Interviewer: What surface does this nanobody cover?

Designer: A patch of helices and neighbouring strand on a Sphingomonas RelE/ParE family toxin, from a type II toxin-antitoxin system. The structures and binding outcomes here are all computed, with no experiments behind them.

Interviewer: The target sequence is: MHTVIETNAYLRAAKLAGVDDDERSAIVDLIAENPEAGDIMPGCGGARKLRVAREGGGKSGGYRVVTYFAGEAFPVFLLTVFPKNVKTNLTKDEQNTFAGACKRLTDGLGGR

The starting nanobody, numbered sequentially along its chain like the target, is: EVQLVESGGGLVQAGGSLRLSCVASGIDLILNGMAWYRQPPGNERDWVATIIIVITYYADSVKGRFTVSRDNAKNTLYLQMNSLEPEDTATYYCWDDDHEIWGQGTLVTVSS

The two are predicted to dock like this:
Amino acid sequence: MHTVIETNAYLRAAKLAGVDDDERSAIVDLIAENPEAGDIMPGCGGARKLRVAREGGGKSGGYRVVTYFAGEAFPVFLLTVFPKNVKTNLTKDEQNTFAGACKRLTDGLGGR
Amino acid sequence: EVQLVESGGGLVQAGGSLRLSCVASGIDLILNGMAWYRQPPGNERDWVATIIIVITYYADSVKGRFTVSRDNAKNTLYLQMNSLEPEDTATYYCWDDDHEIWGQGTLVTVSS
Repeated sequence: MHTVIETNAYLRAAKLAGVDDDERSAIVDLIAENPEAGDIMPGCGGARKLRVAREGGGKSGGYRVVTYFAGEAFPVFLLTVFPKNVKTNLTKDEQNTFAGACKRLTDGLGGR
Repeated sequence: EVQLVESGGGLVQAGGSLRLSCVASGIDLILNGMAWYRQPPGNERDWVATIIIVITYYADSVKGRFTVSRDNAKNTLYLQMNSLEPEDTATYYCWDDDHEIWGQGTLVTVSS
């Protein structure tokens, strides 16, 4: 199992998306077992997007979880989560924002 | 020191537009959850909008009329307010959830 960090941004996003405590725990367990789950988001600095089914909601009622795994020496960061269909495509500015977020997380661990 | 300074408020006719700014210093806005609140005269502060990385959220009363955005290079949060109504009259505050701080507020008065 790998270390997973729920960022403050992720925790706020989870609350706004209606992700309950059981769903949060399940997402953490899933990512801890497979840090590279999901698909690389182009232009986002290595962030991945993972589809997560919502209990009772099927595929149409699921979530999208955005993660960042810089390598085995780092924890896996959960950046944000949102319901399906809230965000389908990213602009270049939004891609750069994710890349900036990923860089800040790595610099925070590696910098003094 | 961490500071939030709102500006852009003023007197505007119903149906008009204003853009509010919140300049942050001492913090990096990308990983912070940032929000706008407003306090109508004689009432409690009400949530207006939140931005988390790239996902935006709005109170039902302002959806379709207000847009929150962020300029990461200027460390500035914006609230674009269109189709203003007298009920939008309030002091508008910028809020940083991570540091639990408010700005000083900027007054918006919408006349009929």

The first step combines N32Y, I53F and D98N. Stronger binder, weaker binder, or no change?

Designer: A stronger binder is predicted, and this becomes the running best. In CDR2, F53 keeps isoleucine's contacts with target A9, L79 and F98 while also reaching T80 and A101. In CDR1, Y32 now grazes target A9. In CDR3, N98 trades a salt bridge with target R12 for a hydrogen bond to N8. The larger ring at 53 may fill its hydrophobic site better, but this step cannot apportion credit.

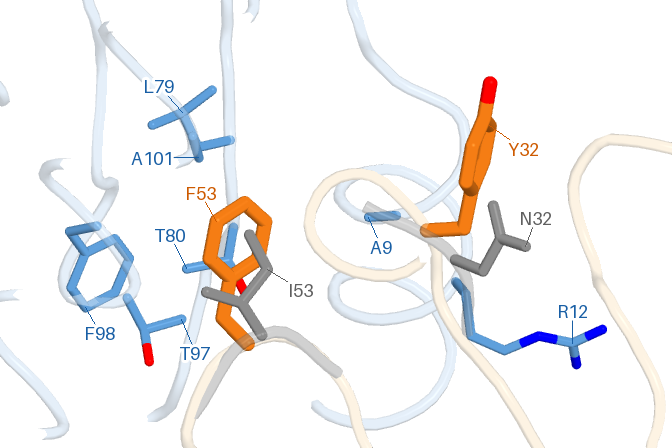
I53F and N32Y near target A9, L79, T80, F98 and A101, with old side chains gray, new ones orange and target residues blue. These views use one predicted model apiece and draw its polar contacts as dashes; some don't hold up in repeat predictions, and the text doesn't count them.

Interviewer: Does I52D improve binding?

Designer: No, predicted binding is far worse. In CDR2, I52 rests against target A9, R12 and A13; with aspartate, no reliable pose emerges. Despite the nearby arginine, this spot seems to need nonpolar packing.

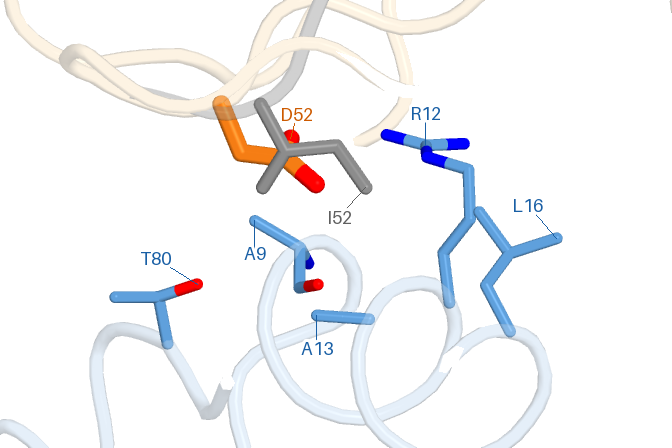
I52D beside target A9, R12 and A13.

Interviewer: Suppose H99Q is introduced. What happens?

Designer: Binding is expected to improve, so Q99 joins the running best. Neither side chain at this CDR3 position keeps a steady contact with the target, leaving the gain unexplained.

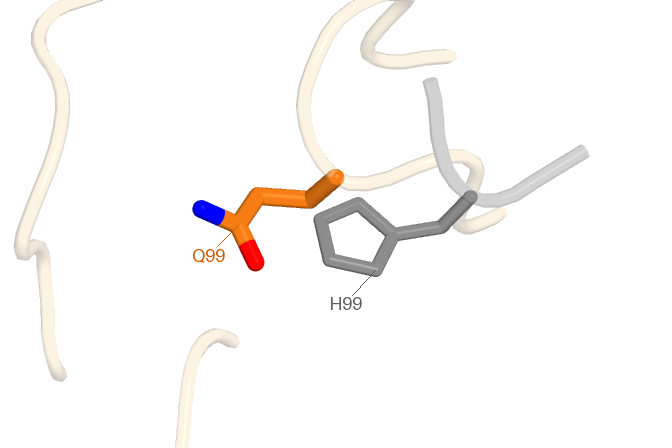
H99Q, with no target residue close enough to draw.

Interviewer: Does D28P improve recognition of the target?

Designer: No, modelled recognition worsens. In CDR1, proline lies against target R104, which aspartate only brushes, and binder I30 gains target T97. Added contacts don't explain a loss; proline may restrict the loop unfavorably.

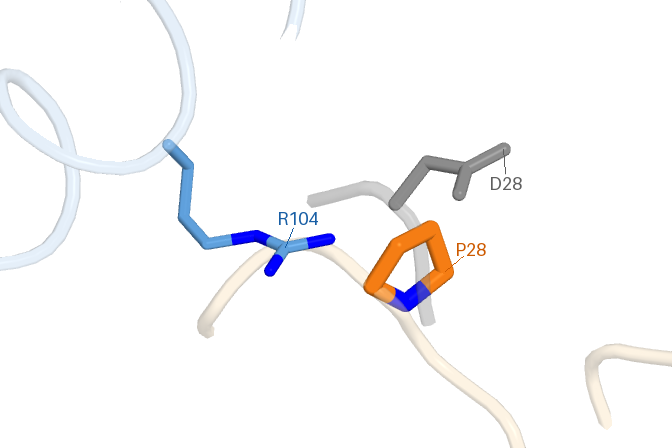
D28P beside target R104.

Interviewer: Where does L29I fall: stronger, weaker or unchanged?

Designer: Weaker, by prediction. This CDR1 position loses its light touch on target R104. Binder Y32 also leaves target A101, and CDR3 loses hydrogen bonds to target N8 and A9. Although neighbours gain contacts, branching nearer the backbone may disturb how the loops sit.

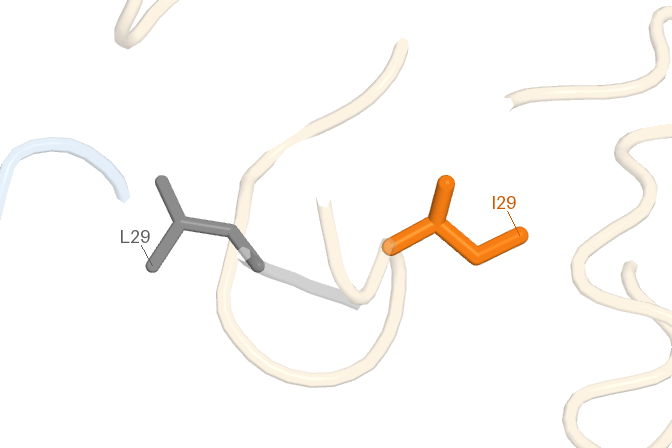
L29I, with the old binder laid onto the new pose and no target residue close enough to draw.

Interviewer: Does I52Y help binding?

Designer: No, it is predicted to make binding much worse, with no dependable pose. Tyrosine is probably too bulky for the space isoleucine occupies against target A9, R12 and A13. Alongside aspartate, that suggests both shape and polarity matter.

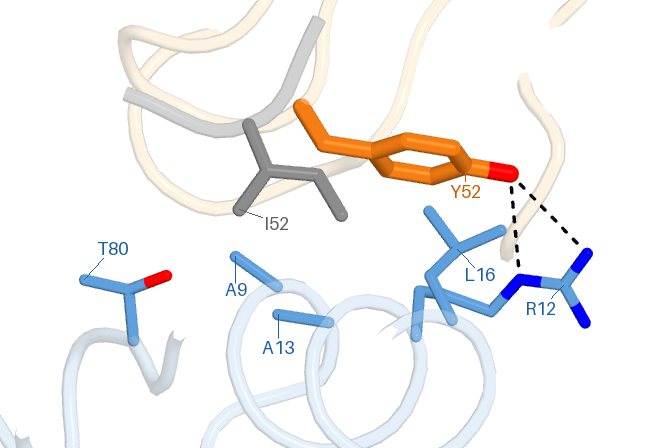
I52Y beside target A9, R12 and A13.

Interviewer: What would happen with F53S?

Designer: Predicted binding weakens sharply. Phenylalanine touches target L79, T80, F98 and A101, whereas serine keeps only T80 and the pose shifts. A small polar group presumably leaves this hydrophobic site unfilled.

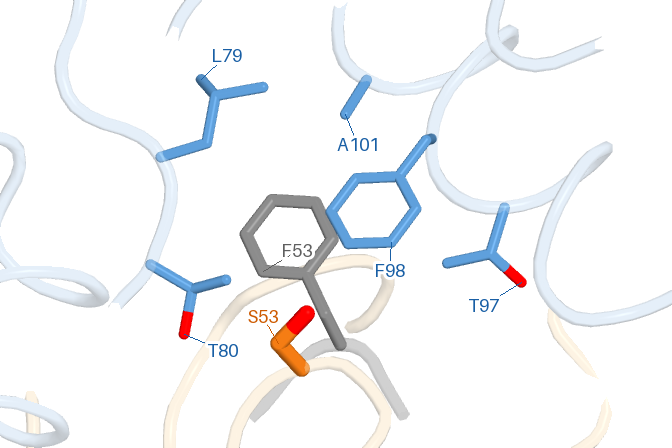
F53S among target L79, T80, F98 and A101.

Interviewer: Does I27Q confer better recognition?

Designer: No, computed recognition worsens. In CDR1, I27 leans on target R104, while glutamine finds no lasting contact. Arginine's long carbon stem can support nonpolar packing, which may suit isoleucine better.

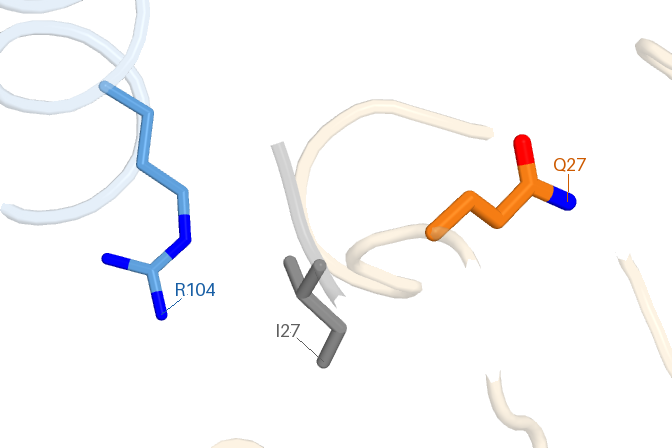
I27Q beside target R104.

Interviewer: How would you classify F53T?

Designer: As a much weaker binder in the prediction. Like serine, threonine retains only target T80, and binder Y32 and V54 lose target A101 and K87, respectively. Its extra methyl group apparently cannot stand in for a ring.

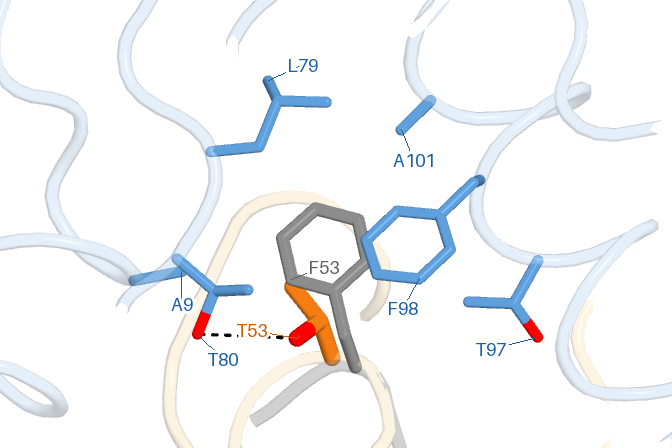
F53T among target L79, T80, F98 and A101.

Interviewer: Do I52H, I55E and Y57A together improve binding?

Designer: No, predicted binding is far worse, and the pose is uncertain. In the running best, I52 meets target A9, R12 and A13, I55 meets target F82, V86 and K87, and Y57 covers target L16. Adding polarity and removing bulk may undermine this CDR2 packing, but no single replacement can be blamed.

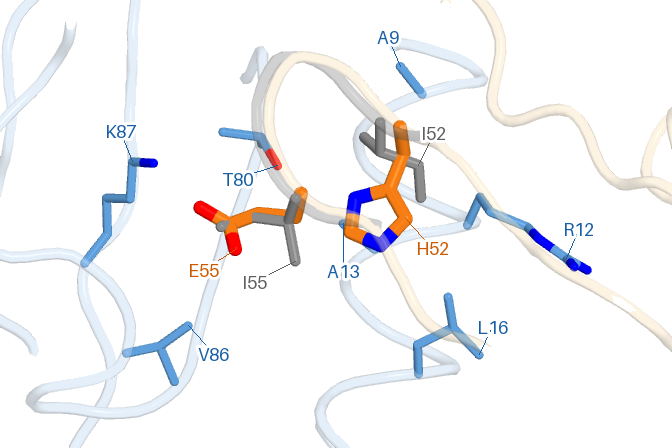
I52H and I55E near target A9, R12, A13, V86 and K87.

Interviewer: Suppose D28E, Y32L and Y57Q arrive together?

Designer: Binding is expected to weaken greatly. E28 gains a salt bridge to target R104, position 32 moves from target A101 to N8, and Q57 still touches target L16. However, hydrogen bonds to target N8, A9 and T97 disappear. A new salt bridge doesn't guarantee a better interface.

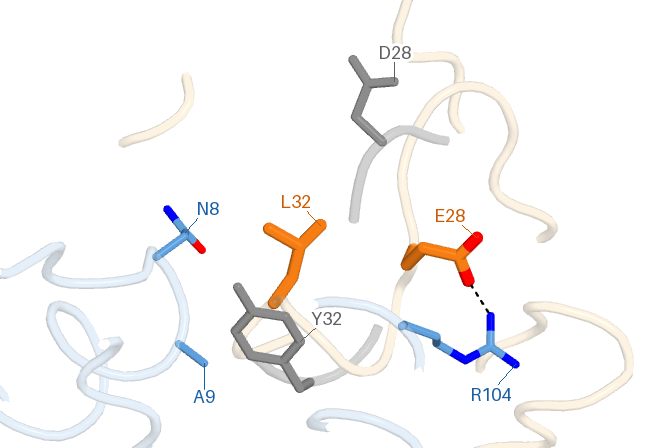
Y32L and D28E near target N8, A9 and R104, with the old binder laid onto the new pose.

Interviewer: Is recognition better with L29A, I30N and Y57D?

Designer: No, it is modelled as far worse. A29 makes a backbone hydrogen bond with target R104, while N30 and D57 retain target R104 and L16, respectively. The contacts offer no clear explanation, though a charge against leucine could be costly.

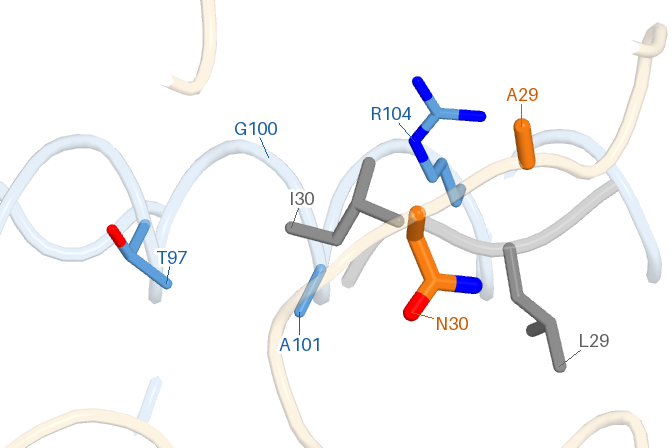
I30N and L29A near target T97, A101 and R104.

Interviewer: Take L29E, G33Y and F53T. Stronger, weaker or the same?

Designer: Much weaker, as computed, and the pose shifts. E29 loses target R104, Y33 reaches target R12 and L16 where glycine only skims A9, and T53 holds only target F98. F53T is very damaging alone, so the other replacements are hard to judge.

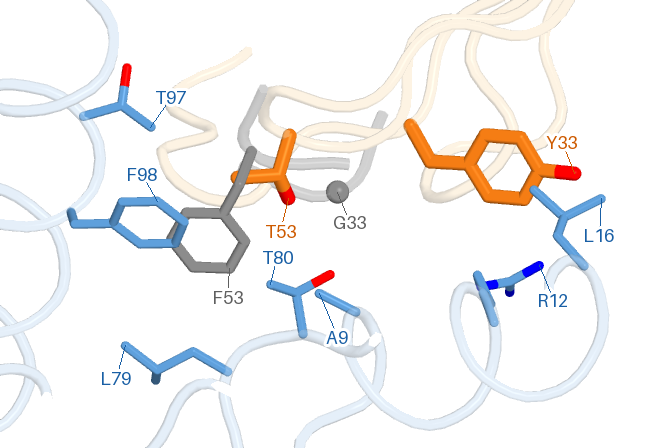
F53T and G33Y near target R12, L16, L79 and F98.

Interviewer: Does Y32I improve binding?

Designer: No, predicted binding worsens. Isoleucine contacts target A9 instead of A101, and binder N98 loses its hydrogen bond to the backbone of target A9. Tyrosine's ring may span this gap better.

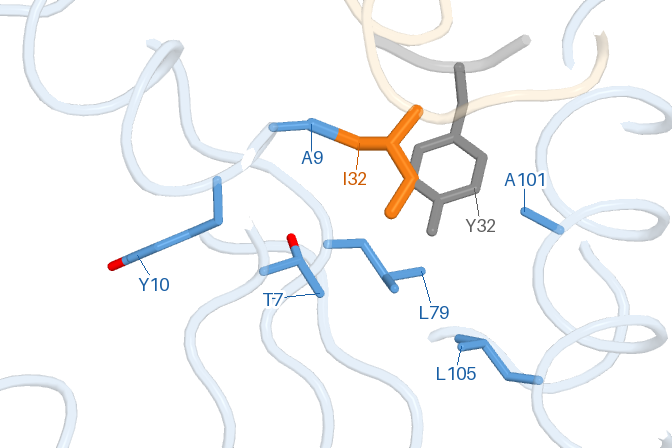
Y32I near target A9 and A101.

Interviewer: What if F53I restores the starting residue?

Designer: Binding is expected to weaken. Isoleucine touches target A9 and F98 but gives up L79, T80 and A101. This isolates a benefit of phenylalanine. The penalty is milder than with serine or threonine, suggesting that hydrophobicity and size both count.

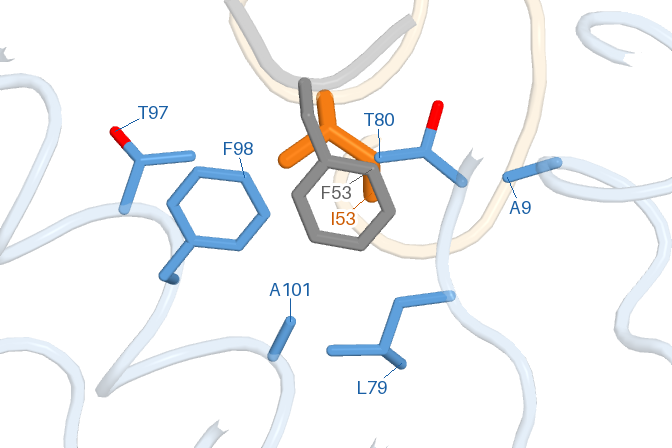
F53I among target A9, L79, T80, F98 and A101.

Interviewer: Does Y32K improve recognition?

Designer: No, modelled recognition declines. Lysine loses target A101 without finding another steady partner, and CDR3's hydrogen bonds to target N8 and A9 go too. A flexible, charged chain seems a poor substitute for the ring.

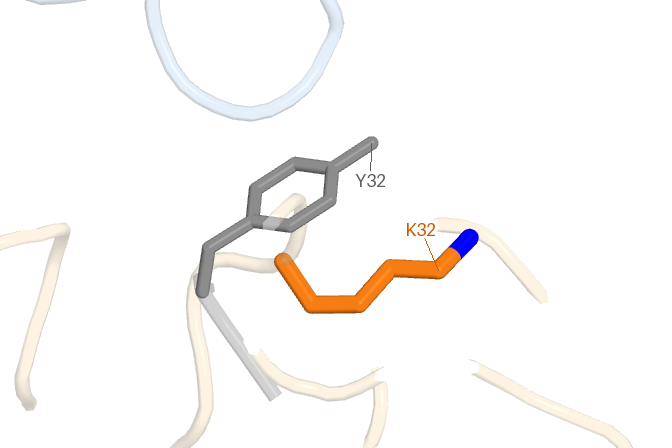
Y32K, with the old binder laid onto the new pose and no target residue close enough to draw.

Interviewer: How do you sort I30M, I52H and V54Y together?

Designer: As a far weaker predicted binder, with no trustworthy pose. Beforehand, I30 touches target R104, and V54 nestles among target K87, L90, E94 and F98. Tyrosine might crowd that site, but the sensitive I52 changes too, so the cause is unresolved.

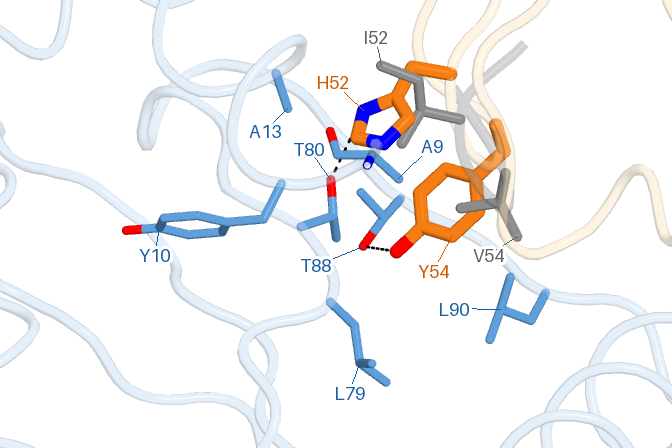
V54Y and I52H near target A9, A13, T80 and L90.

Interviewer: Does D97Y improve binding?

Designer: Yes, predicted binding improves, and Y97 enters the running best. This CDR3 residue keeps its backbone hydrogen bond to target N8 and its packing against N8 and R12. It adds target A9 and exchanges the R12 salt bridge for a hydrogen bond, while binder F53 gains target T97. Broader packing plausibly outweighs the lost charge pair.

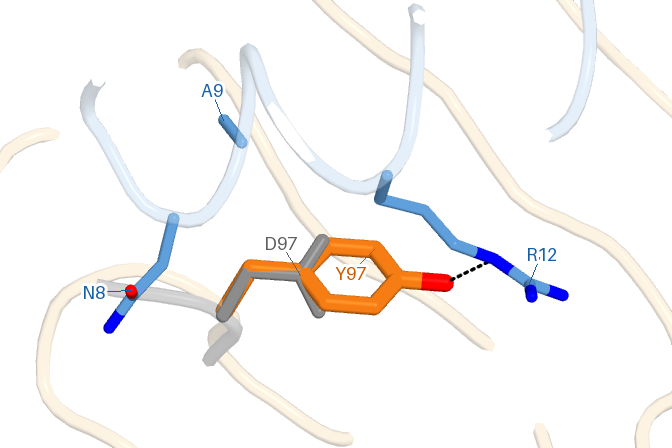
D97Y beside target N8, A9 and R12.

Interviewer: Which design is best overall?

Designer: The one carrying N32Y, I53F, D97Y, D98N and H99Q. It is predicted to be far better than the start, with a confidently modelled interface.

Its sequence is: EVQLVESGGGLVQAGGSLRLSCVASGIDLILYGMAWYRQPPGNERDWVATIIFVITYYADSVKGRFTVSRDNAKNTLYLQMNSLEPEDTATYYCWDYNQEIWGQGTLVTVSS

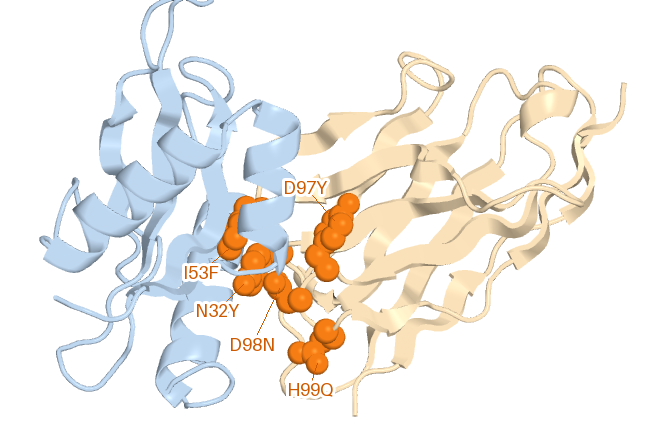
The final complex, with the target pale blue, the binder pale orange and side chains that differ from the start as orange spheres.

Interviewer: So what does this target want from a binder?

Designer: The predictions favor a hydrophobic CDR2, with isoleucine at 52 against target R12 and A13, and phenylalanine at 53 against target L79, T80, T97, F98 and A101. Binder V54, I55 and Y57 extend that surface toward target L90, F82 and L16, although their individual preferences are not isolated.

Around this core, they favor tyrosine at 32, spanning target A9 and A101, and tyrosine at 97, combining packing with hydrogen bonds at target N8 and R12. Binder N98 hydrogen-bonds to the backbone of target N8 and A9, and glutamine is preferred to histidine at 99 for unclear reasons.

They argue against aspartate or a bulky ring at 52, small polar residues at 53, isoleucine or lysine at 32, and disturbing CDR1 at 27 to 29, even where a replacement adds contacts.